Mutating a nanobody against a tail assembly chaperone

The target is a tail assembly chaperone from Actinomycetaceae, possibly a single domain of it: MTTPNQNTTVLTLATIRKDAPKPAEERTFIFRIAQGKEITFGDALRWTGERALRAKPLIDALTGDGVELGVNQAMKYWLSEEDYAELAAADMSAIDRLTLFKQVVSWATAGLSVGE

The starting nanobody, numbered sequentially rather than by an antibody scheme, is: DVQLVESGGGLVQPGGSLRLSCAASGRNLDFYSNGWFRQAPGKEREFVVAINWLDRTKDAVSLEGRFTISRDNAKNTVYLQINSLRPEDTAVYYCASARKISLYVPTEESDYAYWGQGTLVTVSS

All structures and outcomes described here come from model predictions, and none is an experimental measurement.

The first design makes the mutation D55→S in CDR2. The starting nanobody, our working design for now, has no reliable modelled placement on the target, so D55 has no known partner. Predicted binding is essentially unchanged. Serine removes a negative charge, but the placement remains uncertain, and we keep D55.

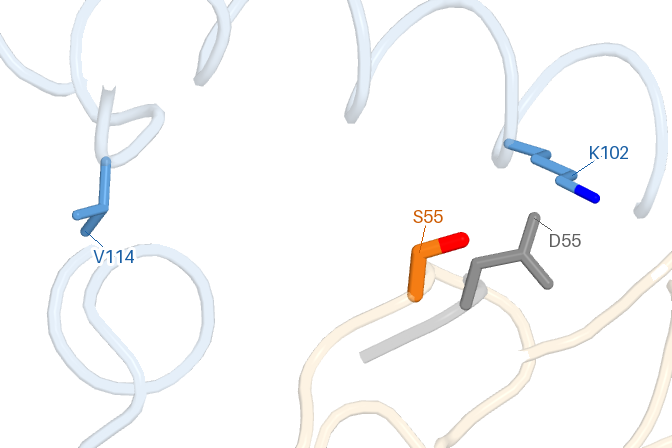
D55→S near target K102 and V114, with the old side chain in gray, the new one in orange and target residues in blue. Throughout, dashed lines are the polar contacts of just the one model drawn; the text goes by what most predictions agree on, which may be fewer bonds.

Next comes L103→R in CDR3, where the leucine likewise has no contacts we can trust. This design underperforms the start in silico. Trading a hydrophobic side chain for a long, charged one yields no dependable pose, so there are no contacts to explain the decline. The working design stays the same.

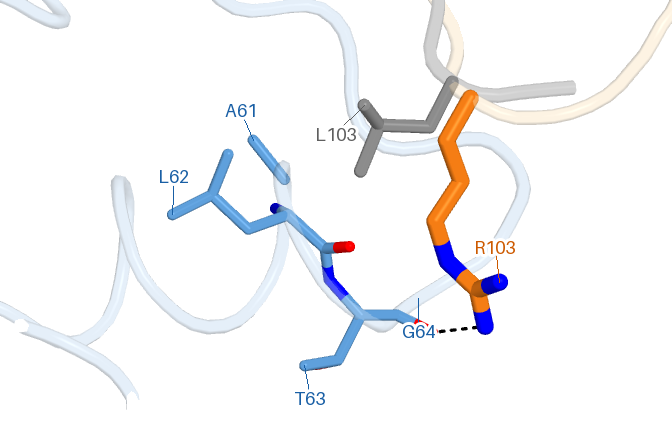
L103→R with target A61, L62, T63 and G64, the old binder overlaid on the new pose.

F31→Y + R56→Y puts tyrosines into CDR1 and CDR2, in place of residues whose partners are still undefined. The nanobody is predicted to bind more weakly. The model again fails to settle on a placement, and we cannot tell whether the added hydroxyl at 31 or the exchange of charge for a ring at 56 is responsible. Neither is kept.

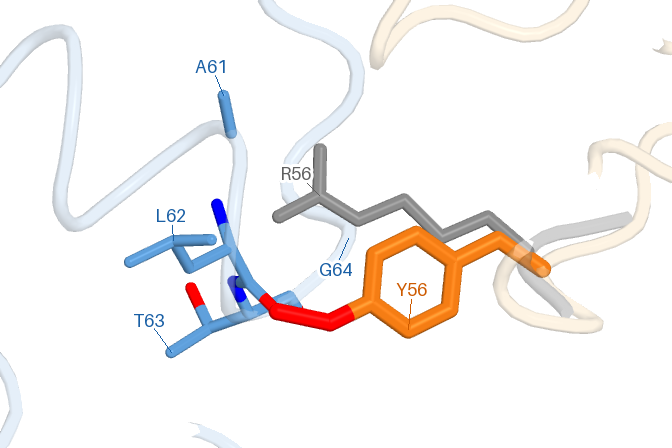
R56→Y beside target A61, L62, T63 and G64, with the old binder superimposed on the new pose.

R99→Y + L103→F places two aromatic rings in CDR3, again at positions with no established contacts. The modelled interaction gets much stronger, and this becomes the working design. There is now a well-defined pose, in which binder F103 packs against target A61, L62, L69, A74, F101 and V105, while binder Y99 only grazes target L98. The residues around F103 form a hydrophobic patch, mostly on helices, which a large, flat ring is well suited to cover. F103 is therefore the likelier source of the gain, although the paired mutations leave that unproven.

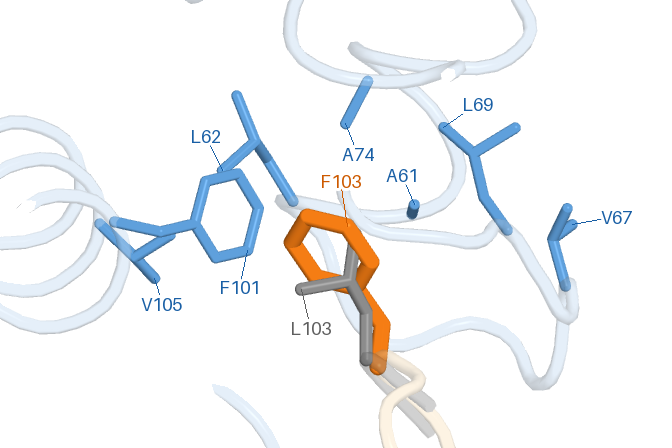
L103→F among target A61, L62, V67, L69, A74, F101 and V105.

With a pose in hand, consider D30→Y + L54→N. Binder D30 in CDR1 just brushes target K102, and binder L54 in CDR2 rests against target K102 and V105. Predicted binding is far weaker, and the pose becomes uncertain. Leucine suits valine and the hydrocarbon stem of lysine, whereas asparagine brings an amide that prefers water or a hydrogen-bond partner. That mismatch is a plausible cause, but the bulky tyrosine at 30 could also interfere. Both mutations are dropped.

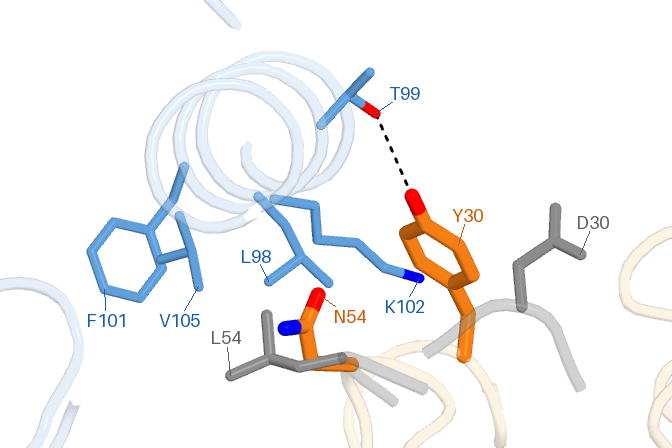
L54→N and D30→Y with target L98, T99, F101, K102 and V105.

I101→G + Y104→P alters the residues on either side of the binder's S102 and F103. In the working design, I101 packs against target V71 and L98, and Y104 lies against target E68. The variant underperforms by a wide margin in silico and is set aside. It has no convincing placement. Besides removing side-chain contacts, glycine loosens the backbone and proline restricts it, so together they may distort the loop that presents F103.

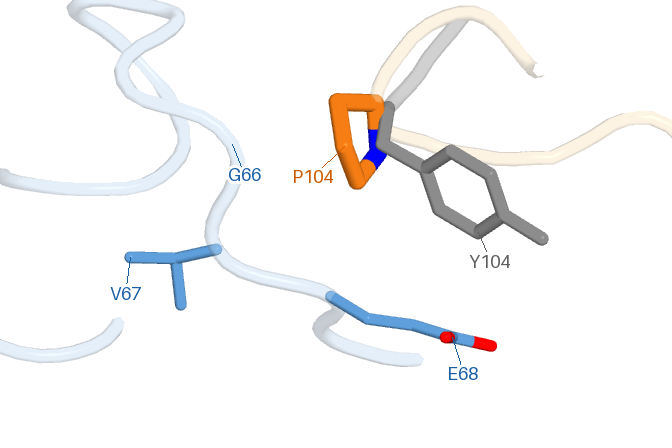
Y104→P near target G66, V67 and E68, with the variant overlaid on the earlier design's pose.

The next design is W53→A + I101→M. Binder W53 in CDR2 covers target V71, L98, F101 and K102 and also has a hydrogen bond to K102 involving the backbone; I101 touches V71 and L98. The nanobody is predicted to bind much more weakly, so neither mutation is carried forward. A53 keeps the hydrogen bond but none of the packing, M101 still reaches V71 and L98, and binder F103 loses touch with target A74. Since methionine preserves the isoleucine's partners, the missing tryptophan ring is the more likely cause.

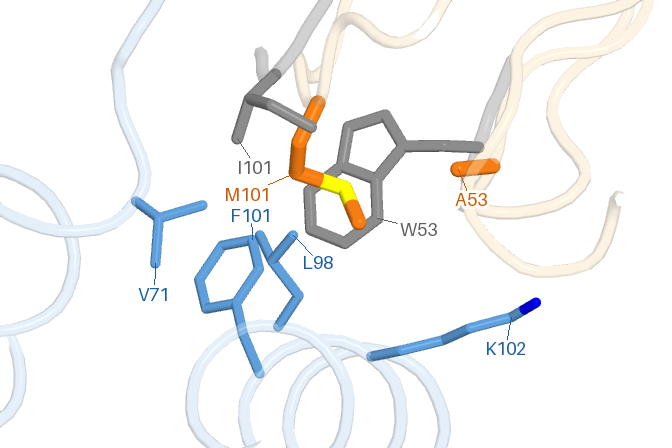
W53→A and I101→M with target V71, L98, F101 and K102.

In R56→F + I101→A, the arginine being replaced hydrogen-bonds to the backbone of target A61 and L62 and packs against L62. The isoleucine still sits on target V71 and L98. This pair outperforms the working design in silico and takes its place. F56 gives up the hydrogen bonds but packs against target L62, V105 and T109, extending the coverage of the hydrophobic patch. A101 trades side-chain packing for a backbone-to-backbone hydrogen bond with target V71, perhaps because a smaller residue lets the loop approach more closely. Elsewhere, binder D30 gains a backbone hydrogen bond to target K102, and F103 loses its contact with A74. Either mutation could account for the gain, but evidently isoleucine is not required at 101.

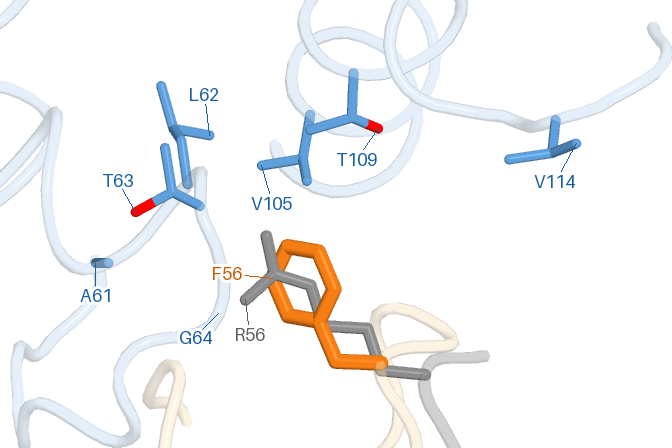
R56→F with target A61, L62, T63, G64, V105, T109 and V114.

D30→N + K58→A removes two charges. Binder D30 has its backbone hydrogen bond to target K102, while binder K58 makes only glancing contact with target G66. The modelled interaction is about as strong as before. N30 keeps the backbone bond and adds another hydrogen bond to K102, and A58 has no steady partner. Neither charge appears essential, although small opposing effects could be cancelling. An extra hydrogen bond need not pay, since exposed polar groups already bond to water. We keep D30 and K58.

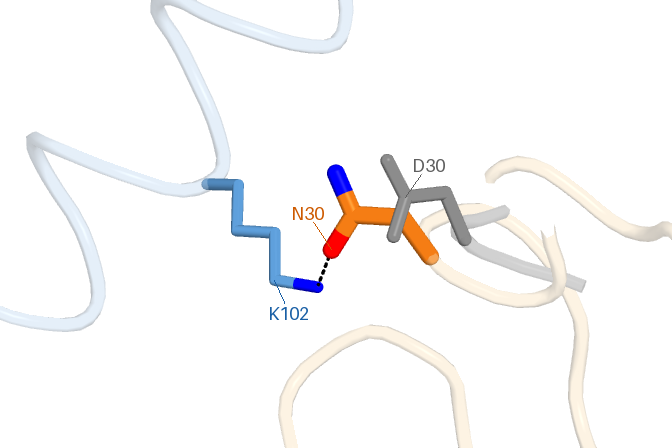
D30→N next to target K102.

K100→R is a conservative mutation in CDR3, where the lysine forms a salt bridge with target E68. Predicted binding is stronger, and R100 joins the working design. Arginine makes the same salt bridge, so the contacts alone do not explain the improvement. Its flat guanidinium group may meet the carboxylate with better geometry than lysine's amine does. Because this is a single mutation, the credit does belong to position 100.

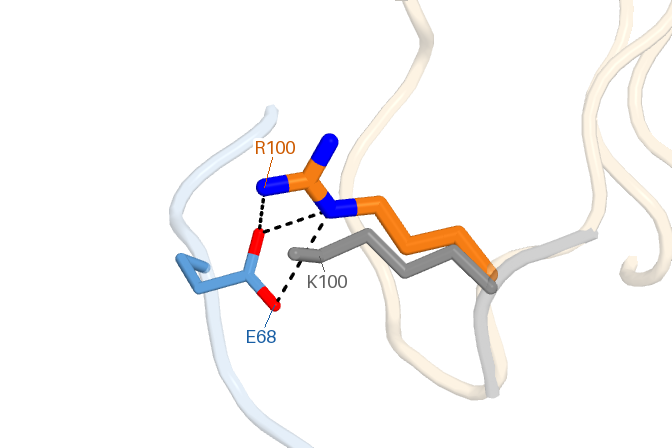
K100→R with target E68.

F56→R + F103→R exchanges two rings for positive charges. Binder F56 packs against target L62, V105 and T109. Binder F103 contacts target A61, L62, L69, F101 and V105, and its backbone hydrogen-bonds to that of L69. The modelled interaction gets far weaker, no reliable pose remains, and the pair is discarded. An earlier working design held a pose with R56, so suspicion falls mainly on R103, which would bring a charge into the hydrophobic patch. This agrees with the decline seen for L103→R.

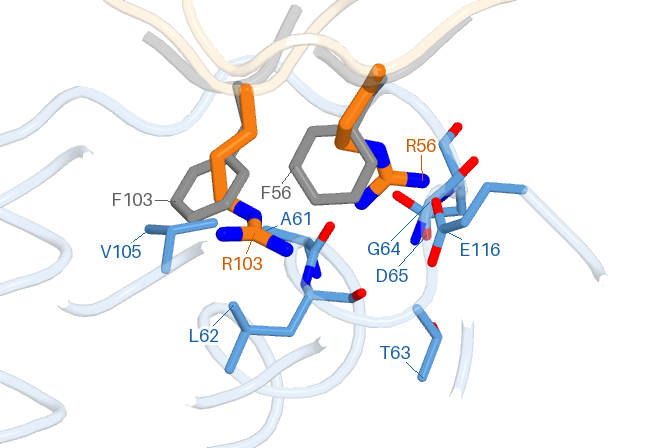
F103→R and F56→R with target A61, L62, T63, G64, D65, V105 and E116, the variant superimposed on the earlier design's pose.

Y104→H changes the ring that lies against target E68. The design is predicted to bind more weakly, so tyrosine stays. Histidine hardly reaches E68, and the backbone hydrogen bond between binder A101 and target V71 disappears. The larger tyrosine probably both covers the glutamate and helps hold CDR3 in position, which would explain why the effect spreads along the loop.

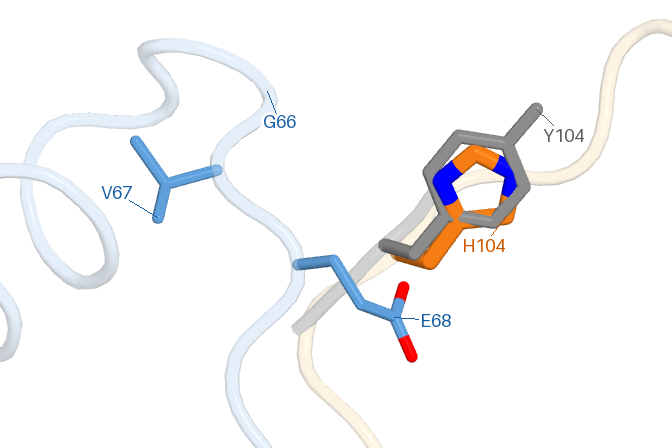
Y104→H beside target G66, V67 and E68.

L54→N + Y104→N places amides at two packing positions. Binder L54 now touches target F101, K102 and V105, and Y104 rests on target E68. Predicted binding is much weaker, and the working design is unchanged. The model can no longer place the nanobody with confidence. Both designs containing N54 lose their pose, and every replacement of Y104 so far accompanies a decline. Lost packing at either site is a reasonable explanation, though L54→N is never tested alone.

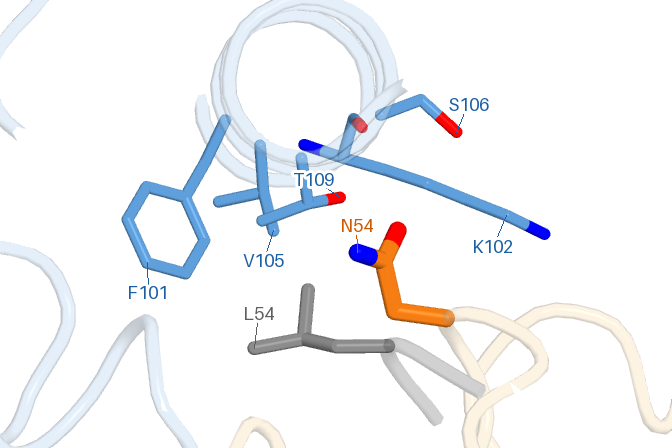
L54→N with target F101, K102, V105, S106 and T109.

T57→L changes a CDR2 residue that makes only faint contact with target E116, at the end of the chain. In silico, the design performs about the same. Leucine finds no stable partner, which suggests that this position points away from the hydrophobic patch. Added hydrophobicity has little to offer without a surface to cover, and we retain T57.

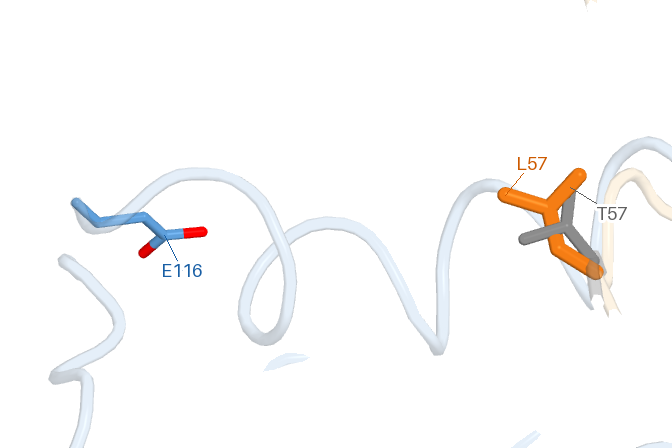
T57→L near target E116.

Now take F56→T + K58→D. Binder F56 covers target L62, V105 and T109, and in the current working design binder K58 hydrogen-bonds to the backbone of target D65. The variant falls far short of the working design in silico and is not kept. Neither new residue holds a steady contact, and binder D30 loses its backbone hydrogen bond to target K102. Threonine is probably too small to replace the ring. Alanine at 58 was tolerated earlier, so merely losing the lysine is a less likely cause, although aspartate could be repelled by target D65.

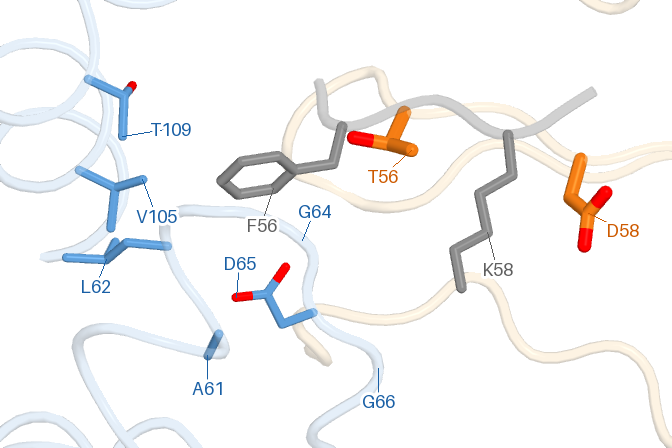
F56→T and K58→D with target A61, L62, G64, D65, G66, V105 and T109.

F31→S + F103→N replaces two phenylalanines with small polar residues. Binder F31 in CDR1 packs against target I95, L98 and T99, while F103 occupies the hydrophobic patch and bonds to the backbone of target L69. The nanobody is predicted to bind far more weakly, and these mutations are also dropped. No trustworthy pose survives. Serine and asparagine would leave both surfaces poorly covered, though we cannot divide the loss between them.

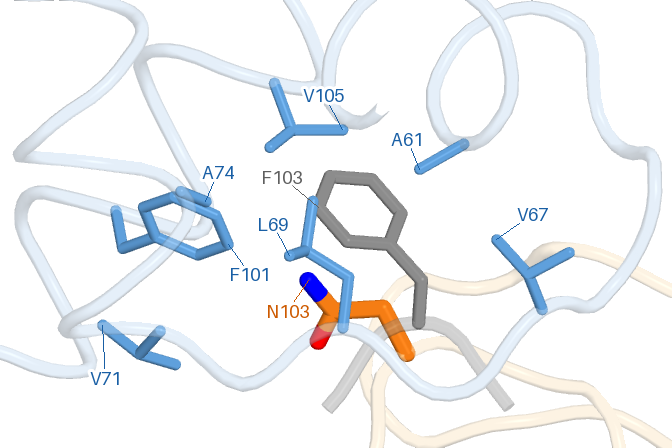
F103→N with target A61, V67, L69, V71, A74, F101 and V105, the variant overlaid on the earlier design's pose.

The best design overall carries R56→F + R99→Y + K100→R + I101→A + L103→F. It has a confidently modelled interface and is predicted to bind much more tightly than the start. Its sequence is: DVQLVESGGGLVQPGGSLRLSCAASGRNLDFYSNGWFRQAPGKEREFVVAINWLDFTKDAVSLEGRFTISRDNAKNTVYLQINSLRPEDTAVYYCASAYRASFYVPTEESDYAYWGQGTLVTVSS

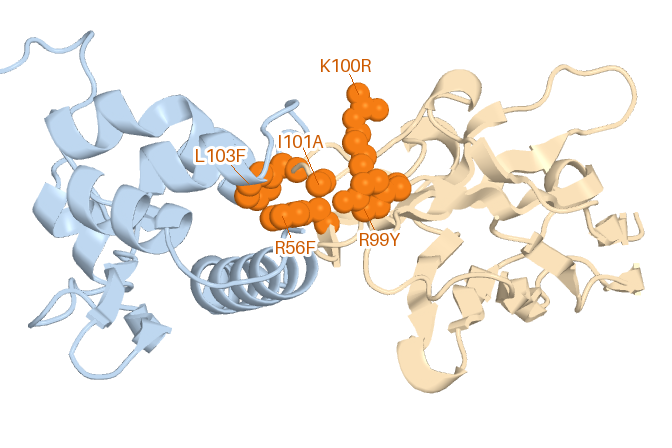
The final complex, with the target in pale blue, the binder in pale orange and side chains that differ from the start as orange spheres.

Against this target, the predictions favor large hydrophobic side chains covering the helical surface. Binder F103 sits on the patch around target A61, L62, L69, F101 and V105, and F56 extends the coverage to T109. Binder W53 and L54 pack around target F101 and K102, while F31 covers I95, L98 and T99.

Along the neighboring target loop, the predictions favor arginine at binder position 100 and tyrosine at 104, both engaging E68, which also hydrogen-bonds to binder S102. Alanine suffices at binder position 101, where the backbone pairs with target V71, just as the backbone of F103 pairs with L69. Binder positions 30, 57 and 58 tolerate some substitutions without a predicted gain. Binder framework residue R71 lies near the like-charged target K102, a possible liability that remains untested.

The modelled results argue against charged or small polar residues at 103, and against shrinking the packing residues at 31, 53, 54, 56 and 104. They also caution against combining glycine and proline in CDR3. Most of these warnings rest on paired mutations, so they describe the preferred surface more firmly than they fix the value of any one residue.